Redesigning a minibinder against a copper-binding protein

The target is a copper-binding protein from Pseudomonas aeruginosa.

Target sequence: MKTRYLYATLLLALTFGAQAETMPGMAMEDMQTQQAAATATAEGTVKAIAPDRASITVAHGAVPTLRWPPMTMRFKITPEQSHGLTVGDRVTFDFRVDAGAASIVAIRRQ

Starting binder sequence: ERRFDFFFDSDDAQELQIQILEVIRNNGGELSKDDIEYLKKTFREYVEKHGDEEDFKDLLEFLDELLQ

All structures and binding changes here come from a computational model that predicts and assesses interfaces, and none is measured.

What do the binder substitutions E22A and R25H do? Both sit in helix 1, where E22 rests on target V97 and R25 on target L66. The modelled interaction stays about the same, so the starting design remains the baseline for comparison. In a shifted pose, H25 still meets target L66 and A22 grazes target Q32 and Q35. Binder F6 and V23 gain contact with target T33, perhaps offsetting what E22 provides.

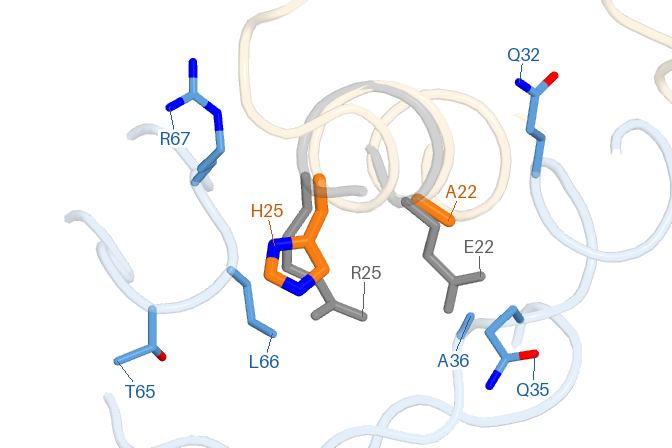
R25H and E22A near target Q32, Q35 and L66, with the old binder laid onto the new pose, old side chains gray, new ones orange and target residues blue. In every panel, a dashed line is a polar contact in that particular model; some don't hold up in repeat predictions, and the text doesn't count them.

What happens with I18R and D55K? Binder I18, in helix 1, lies against target M73, G100 and A101, while D55, in helix 3, brushes target T72. The modelled interaction gets much weaker, and the pair is dropped. No reliable pose emerges. A long, charged arginine probably suits the nonpolar patch around position 18 poorly, though the charge reversal at 55 may contribute.

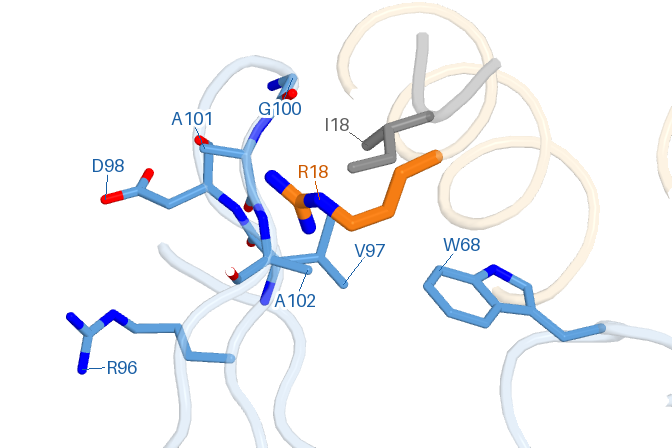
I18R laid onto the earlier pose, near target W68, V97, G100 and A101.

How does the binder fare with Q14N and R25Y in helix 1? Its Q14 touches target M73 and R74 and hydrogen-bonds to the latter's backbone, while its R25 meets target L66. This step strengthens the modelled interaction, and both substitutions enter the baseline. The shorter N14 keeps its hold on target R74, and Y25 lies against target L66 and R67. Binder Q17 and E22 gain hydrogen bonds to the backbones of target T72 and G100, respectively. The helix seems to settle more snugly, but neither substitution can take the credit alone.

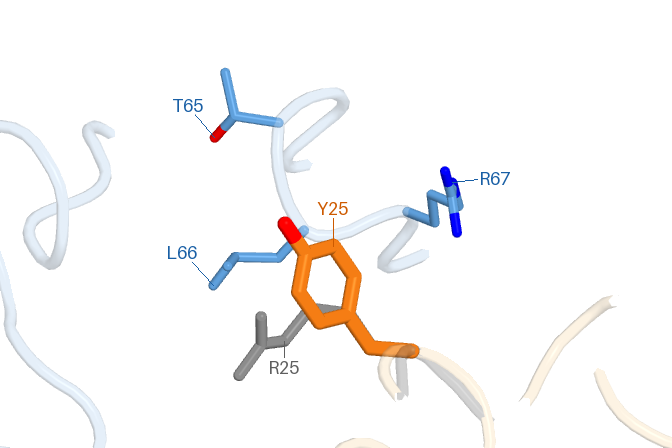
R25Y beside target T65, L66 and R67, with the old binder laid onto the new pose.

What follows from Q19R and F62Y? Binder Q19, in helix 1, skims target G100, and F62, in helix 3, rests on target P69. The result is a far weaker modelled interaction, and neither is kept. The binder cannot be placed with confidence, so contacts cannot show whether the added charge or the added hydroxyl is responsible.

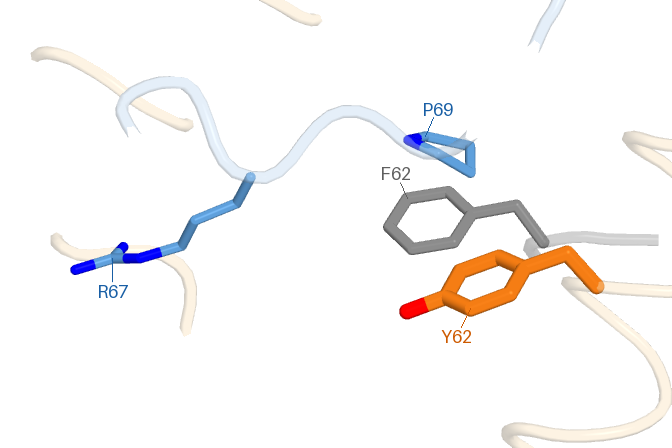
F62Y laid onto the earlier pose, beside target R67 and P69.

What if helix 1 takes Q17V and N26S? Binder Q17 touches target M71 and M73 and bonds to the backbone of target T72, whereas N26 has no steady partner. The modelled interaction weakens sharply, and the baseline stands. The pose moves, leaving V17 with only target M73, although binder Y25 gains a bond to the backbone of target R67. Valine has neither glutamine's reach nor its hydrogen-bonding amide, which plausibly explains the loss.

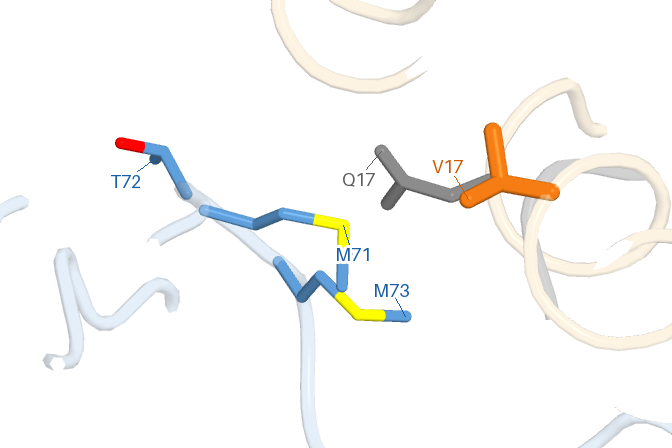
Q17V with target M71, T72 and M73.

How do I18Q and N26Q affect the interface? Binder I18 now nestles against target M73, G100, A101 and A102, while N26 makes no lasting contact. They leave the modelled interaction much weaker and are set aside. Q18 keeps most of those neighbours and bonds to the backbones of target R74 and A102, but the pose shifts and binder E22 loses its packing against target V97. The new hydrogen bonds may not repay the cost of taking a polar amide out of water.

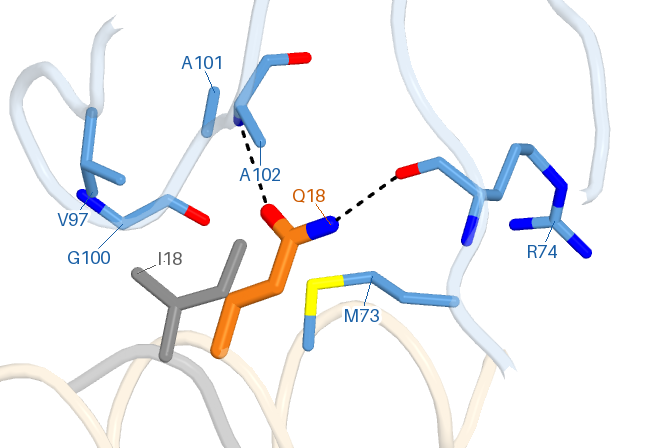
I18Q among target M73, R74, V97 and G100 to A102.

What comes of N26E and E30K? Neither of these binder residues in helix 1 has a steady contact with the target. The modelled interaction becomes far weaker, so the baseline is unchanged. The pose shifts, yet the new residues find no steady partners either. Altered charge along the helix might matter, but the contacts do not explain this result.

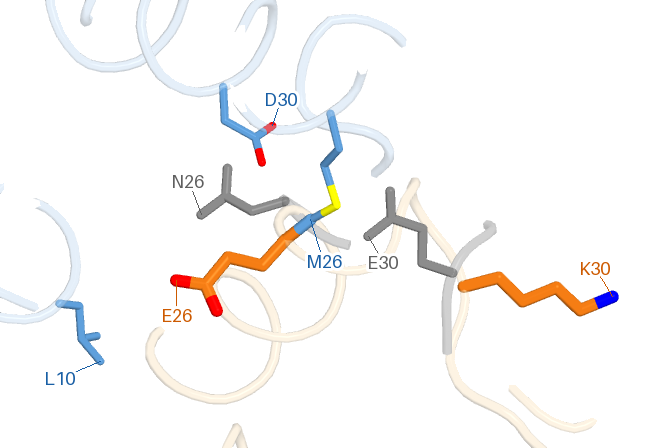
N26E and E30K with target L10, M26 and D30, the old binder laid onto the new pose.

What happens when Y25F removes a hydroxyl and F62Y adds one? Binder Y25 lies against target L66 and R67, and binder F62 against target P69. This step greatly weakens the modelled interaction and is discarded. In the altered pose, F25 retains target L66 but loses target R67, while Y62 still meets target P69. The lost contact suggests a role for the hydroxyl at 25, although the two effects are not separated.

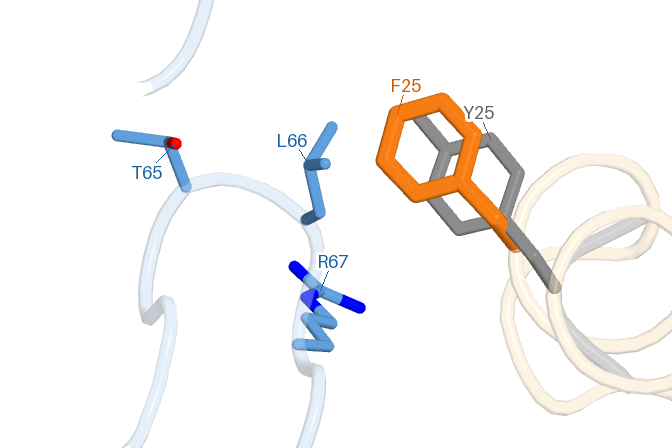
Y25F beside target T65, L66 and R67.

How does the binder respond to I18Y and Y25W? Its I18 sits against target M73 and G100 to A102, and its Y25 against target L66 and R67. The modelled interaction is much weaker, and both are left behind. There is no dependable pose to inspect. Enlarging both side chains on one face may keep helix 1 from seating.

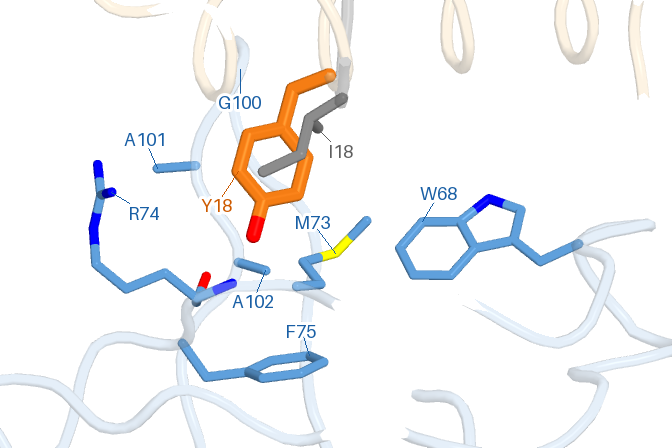
I18Y laid onto the earlier pose, near target W68, M73 and G100 to A102.

What do D5N and N27H bring? Binder D5 is in the N-terminal loop and N27 in helix 1, and neither touches the target consistently. The modelled interaction gets stronger, making this the new baseline. The pose shifts, with N5 just brushing target A8, T9 and L11 and H27 still unpartnered. Removing a charge may help the loop approach this largely nonpolar stretch, but such light contacts cannot settle which substitution helps.

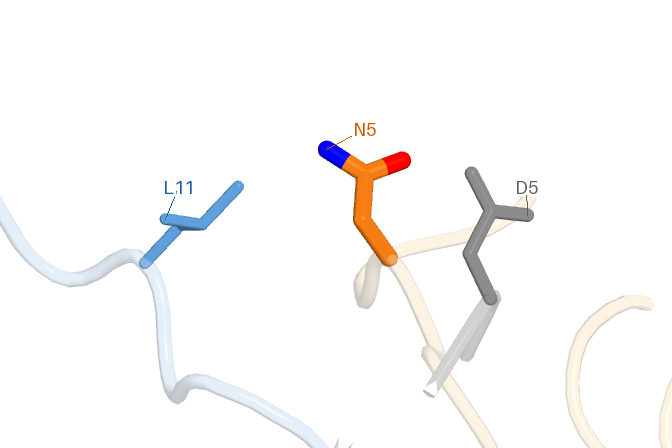
D5N near target L11, with the old binder laid onto the new pose.

How do N26E and F62Y behave on this baseline? Binder N26 now grazes target Q35, and binder F62 still rests on target P69. The modelled interaction hardly changes, and the pair is not adopted. E26 has no steady contact, while Y62 keeps target P69 and adds a hydrogen bond to the backbone of target R67. Both are tolerated here, so their earlier losses may reflect the accompanying substitutions or the earlier baseline.

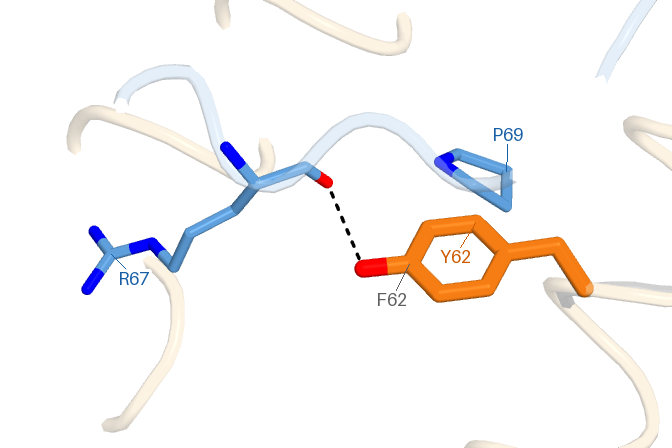
F62Y with target R67 and P69.

What if F62Y comes with E1P instead? Binder E1, at the start of the chain, has no regular partner, and binder F62 touches target P69. With the modelled interaction essentially level, the baseline stays. Y62 again meets target P69 and bonds to the backbone of target R67, and binder R3 gains a backbone-to-backbone hydrogen bond with target L11. These bonds may do little more than replace bonds to water.

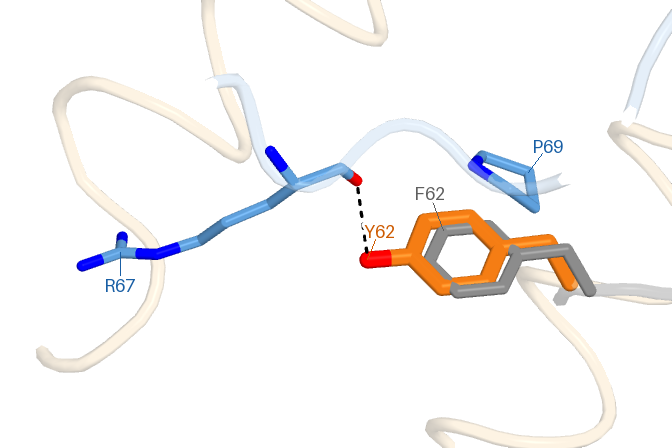
F62Y next to target R67 and P69.

What is the effect of F6Y and F8Y in the binder's N-terminal loop? F6 lightly touches target L6, and F8 skims target Y5 and L6. The modelled interaction weakens greatly, so the phenylalanines stay. Neither tyrosine holds a steady contact, the pose moves, and binder E22 loses its bond to the backbone of target G100. More polar rings may rearrange the loop, though the faint original contacts hardly explain so large a loss.

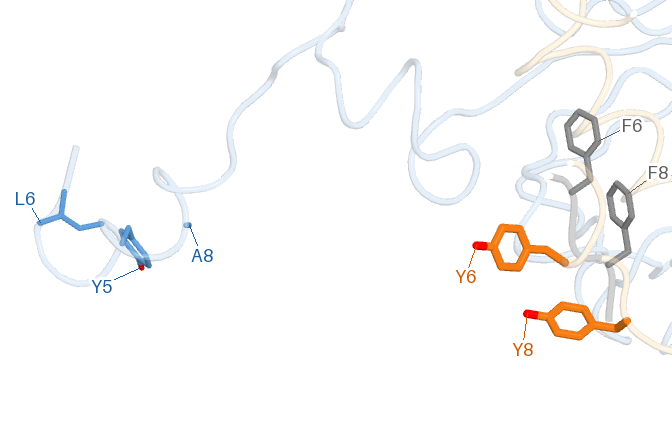
F6Y and F8Y near target Y5, L6 and A8.

What do L21F and E30R do to helix 1? Binder L21 sits against target W68 and M71, while binder E30 has no stable contact. A much weaker modelled interaction results, and neither is carried forward. The model finds no convincing pose. A rigid ring may not fit where leucine does, but both pairs that make position 30 positive fare badly, so charge is also a candidate.

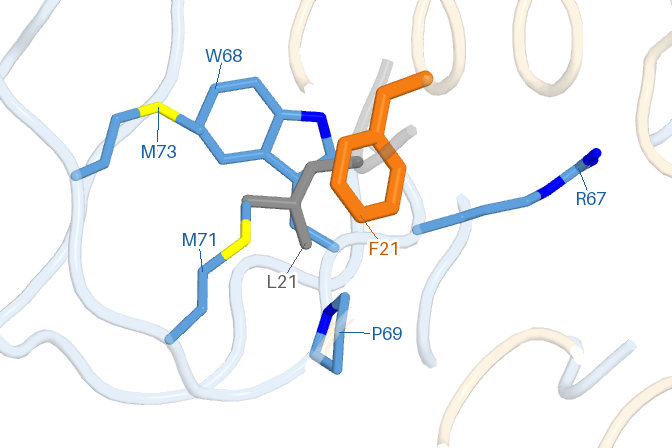
L21F near target W68, P69, M71 and M73.

What happens when N14Q restores the original glutamine alongside Q17A? Binder N14 touches target R74 and bonds to its backbone, and binder Q17 spans target M71 and M73 while bonding to the backbone of target T72. The modelled interaction gets far weaker, and the baseline holds. Q14 keeps the backbone bond and regains target M73, but A17 has no steady contact. As the pose shifts, binder I18 loses target A101 and A102, and binder E22 loses target V97. Together with the Q17V step, this suggests that Q17 helps position the helix, though neither step changes it alone.

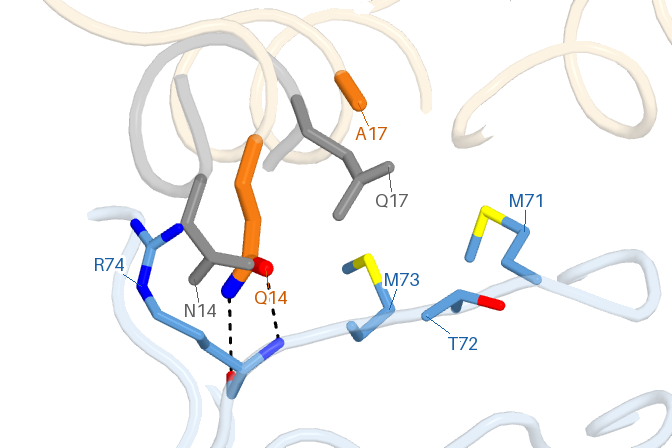
N14Q and Q17A along target M71 to R74.

How does the design fare with Q19L and Y25V? Binder Q19 brushes target G100, while binder Y25 rests on target L66 and shares a backbone hydrogen bond with target R67. The modelled interaction is weaker, and the pair is dropped. In a shifted pose, L19 settles against target G100, but V25 only grazes target L66, R67 and W68, and binder E22 loses its bond to target G100. Valine is probably too short to replace the ring.

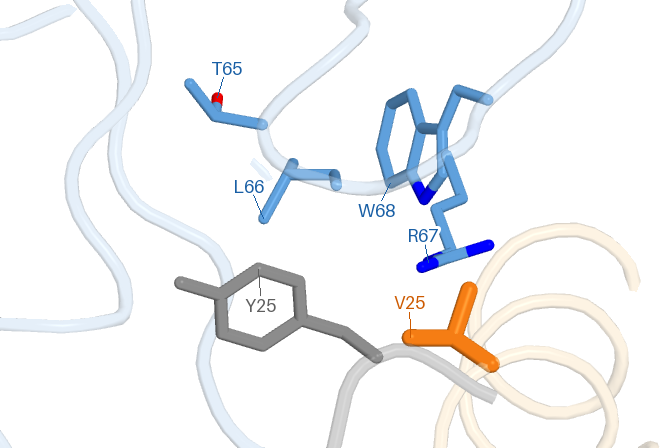
Y25V beside target L66, R67 and W68.

What follows from D12H and Q17F? Binder D12, in the loop before helix 1, forms a salt bridge with target R74, and binder Q17 lies along target M71 to M73. The modelled interaction becomes much weaker, leaving the baseline in place. No trustworthy pose is found. Histidine lacks the negative charge for the bridge and phenylalanine lacks the amide that bonds to target T72, so either could be costly.

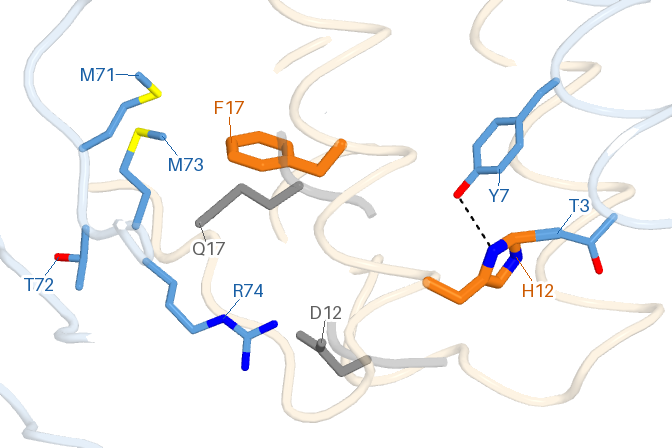
D12H and Q17F with target Y7 and M71 to R74.

What comes of I18W with F62V? Binder I18 contacts target M73 and G100 to A102, and binder F62 covers target P69. Together they make the modelled interaction far weaker and are not retained. The binder's placement is uncertain. Tryptophan may crowd the space that isoleucine fills, while valine may offer the proline too little surface.

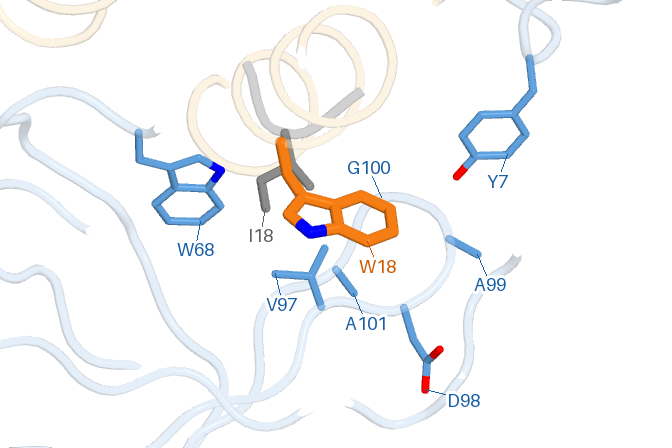
I18W laid onto the earlier pose, near target W68 and V97 to A101.

How do D12L and F62K change things? Binder D12 pairs with the charge of target R74, and binder F62 lies against target P69. The modelled interaction weakens sharply, and the baseline is kept. Again no pose is reliable. Leucine cannot form the salt bridge, and lysine puts a flexible, charged chain where a ring meets proline, so both plausibly contribute.

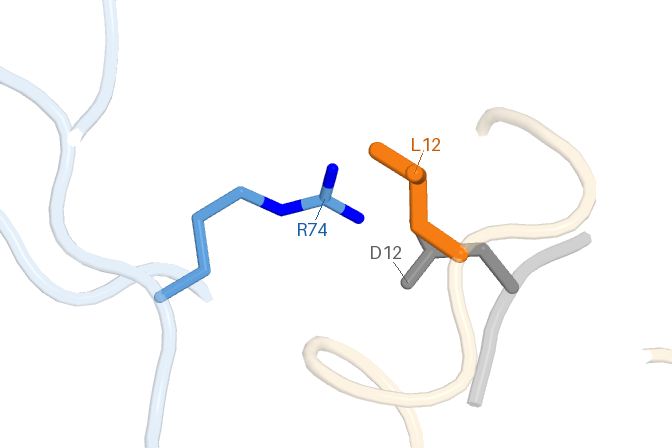
D12L beside target R74.

The best design carries D5N, Q14N, R25Y and N27H. Its interface is predicted with confidence, and its modelled interaction is much stronger than that of the starting binder.

Final binder sequence: ERRFNFFFDSDDANELQIQILEVIYNHGGELSKDDIEYLKKTFREYVEKHGDEEDFKDLLEFLDELLQ

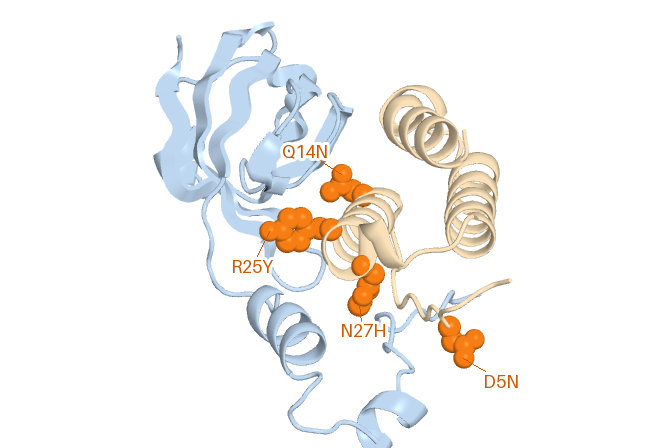
The whole final complex, with the target pale blue, the binder pale orange and the side chains that differ from the start as orange spheres.

The predictions favor a binder whose first helix lies against the target's M71 to R74 strand and the neighbouring loops. Since substitutions come in pairs, the preference at each position is an inference. On the polar side, the favored binder has an acidic D12 for target R74, a short amide at 14 for that arginine's backbone, and a longer amide at 17 for the backbone of target T72. Its E22 rests on target V97 and bonds to the backbones of target A99 and G100.

For packing, the predictions favor medium-sized aliphatic side chains at binder 18 and 21, with isoleucine against target M73 and G100 to A102 and leucine against target W68 and M71. Tyrosine suits position 25, beside target L66 and R67. Helix 3 adds an aromatic ring at 62 on target P69, with binder D55 and D58 against target T72 and M71. In the binder's loop, D9 meets target Y5, and N5, F6 and F8 appear worth keeping despite their light contacts. The predictions disfavor charged, polar or bulky residues at 18, loss of the amide at 17 or the acid at 12, a small side chain at 25, a nonaromatic one at 62, and possibly a ring at 21 or a positive charge at 30.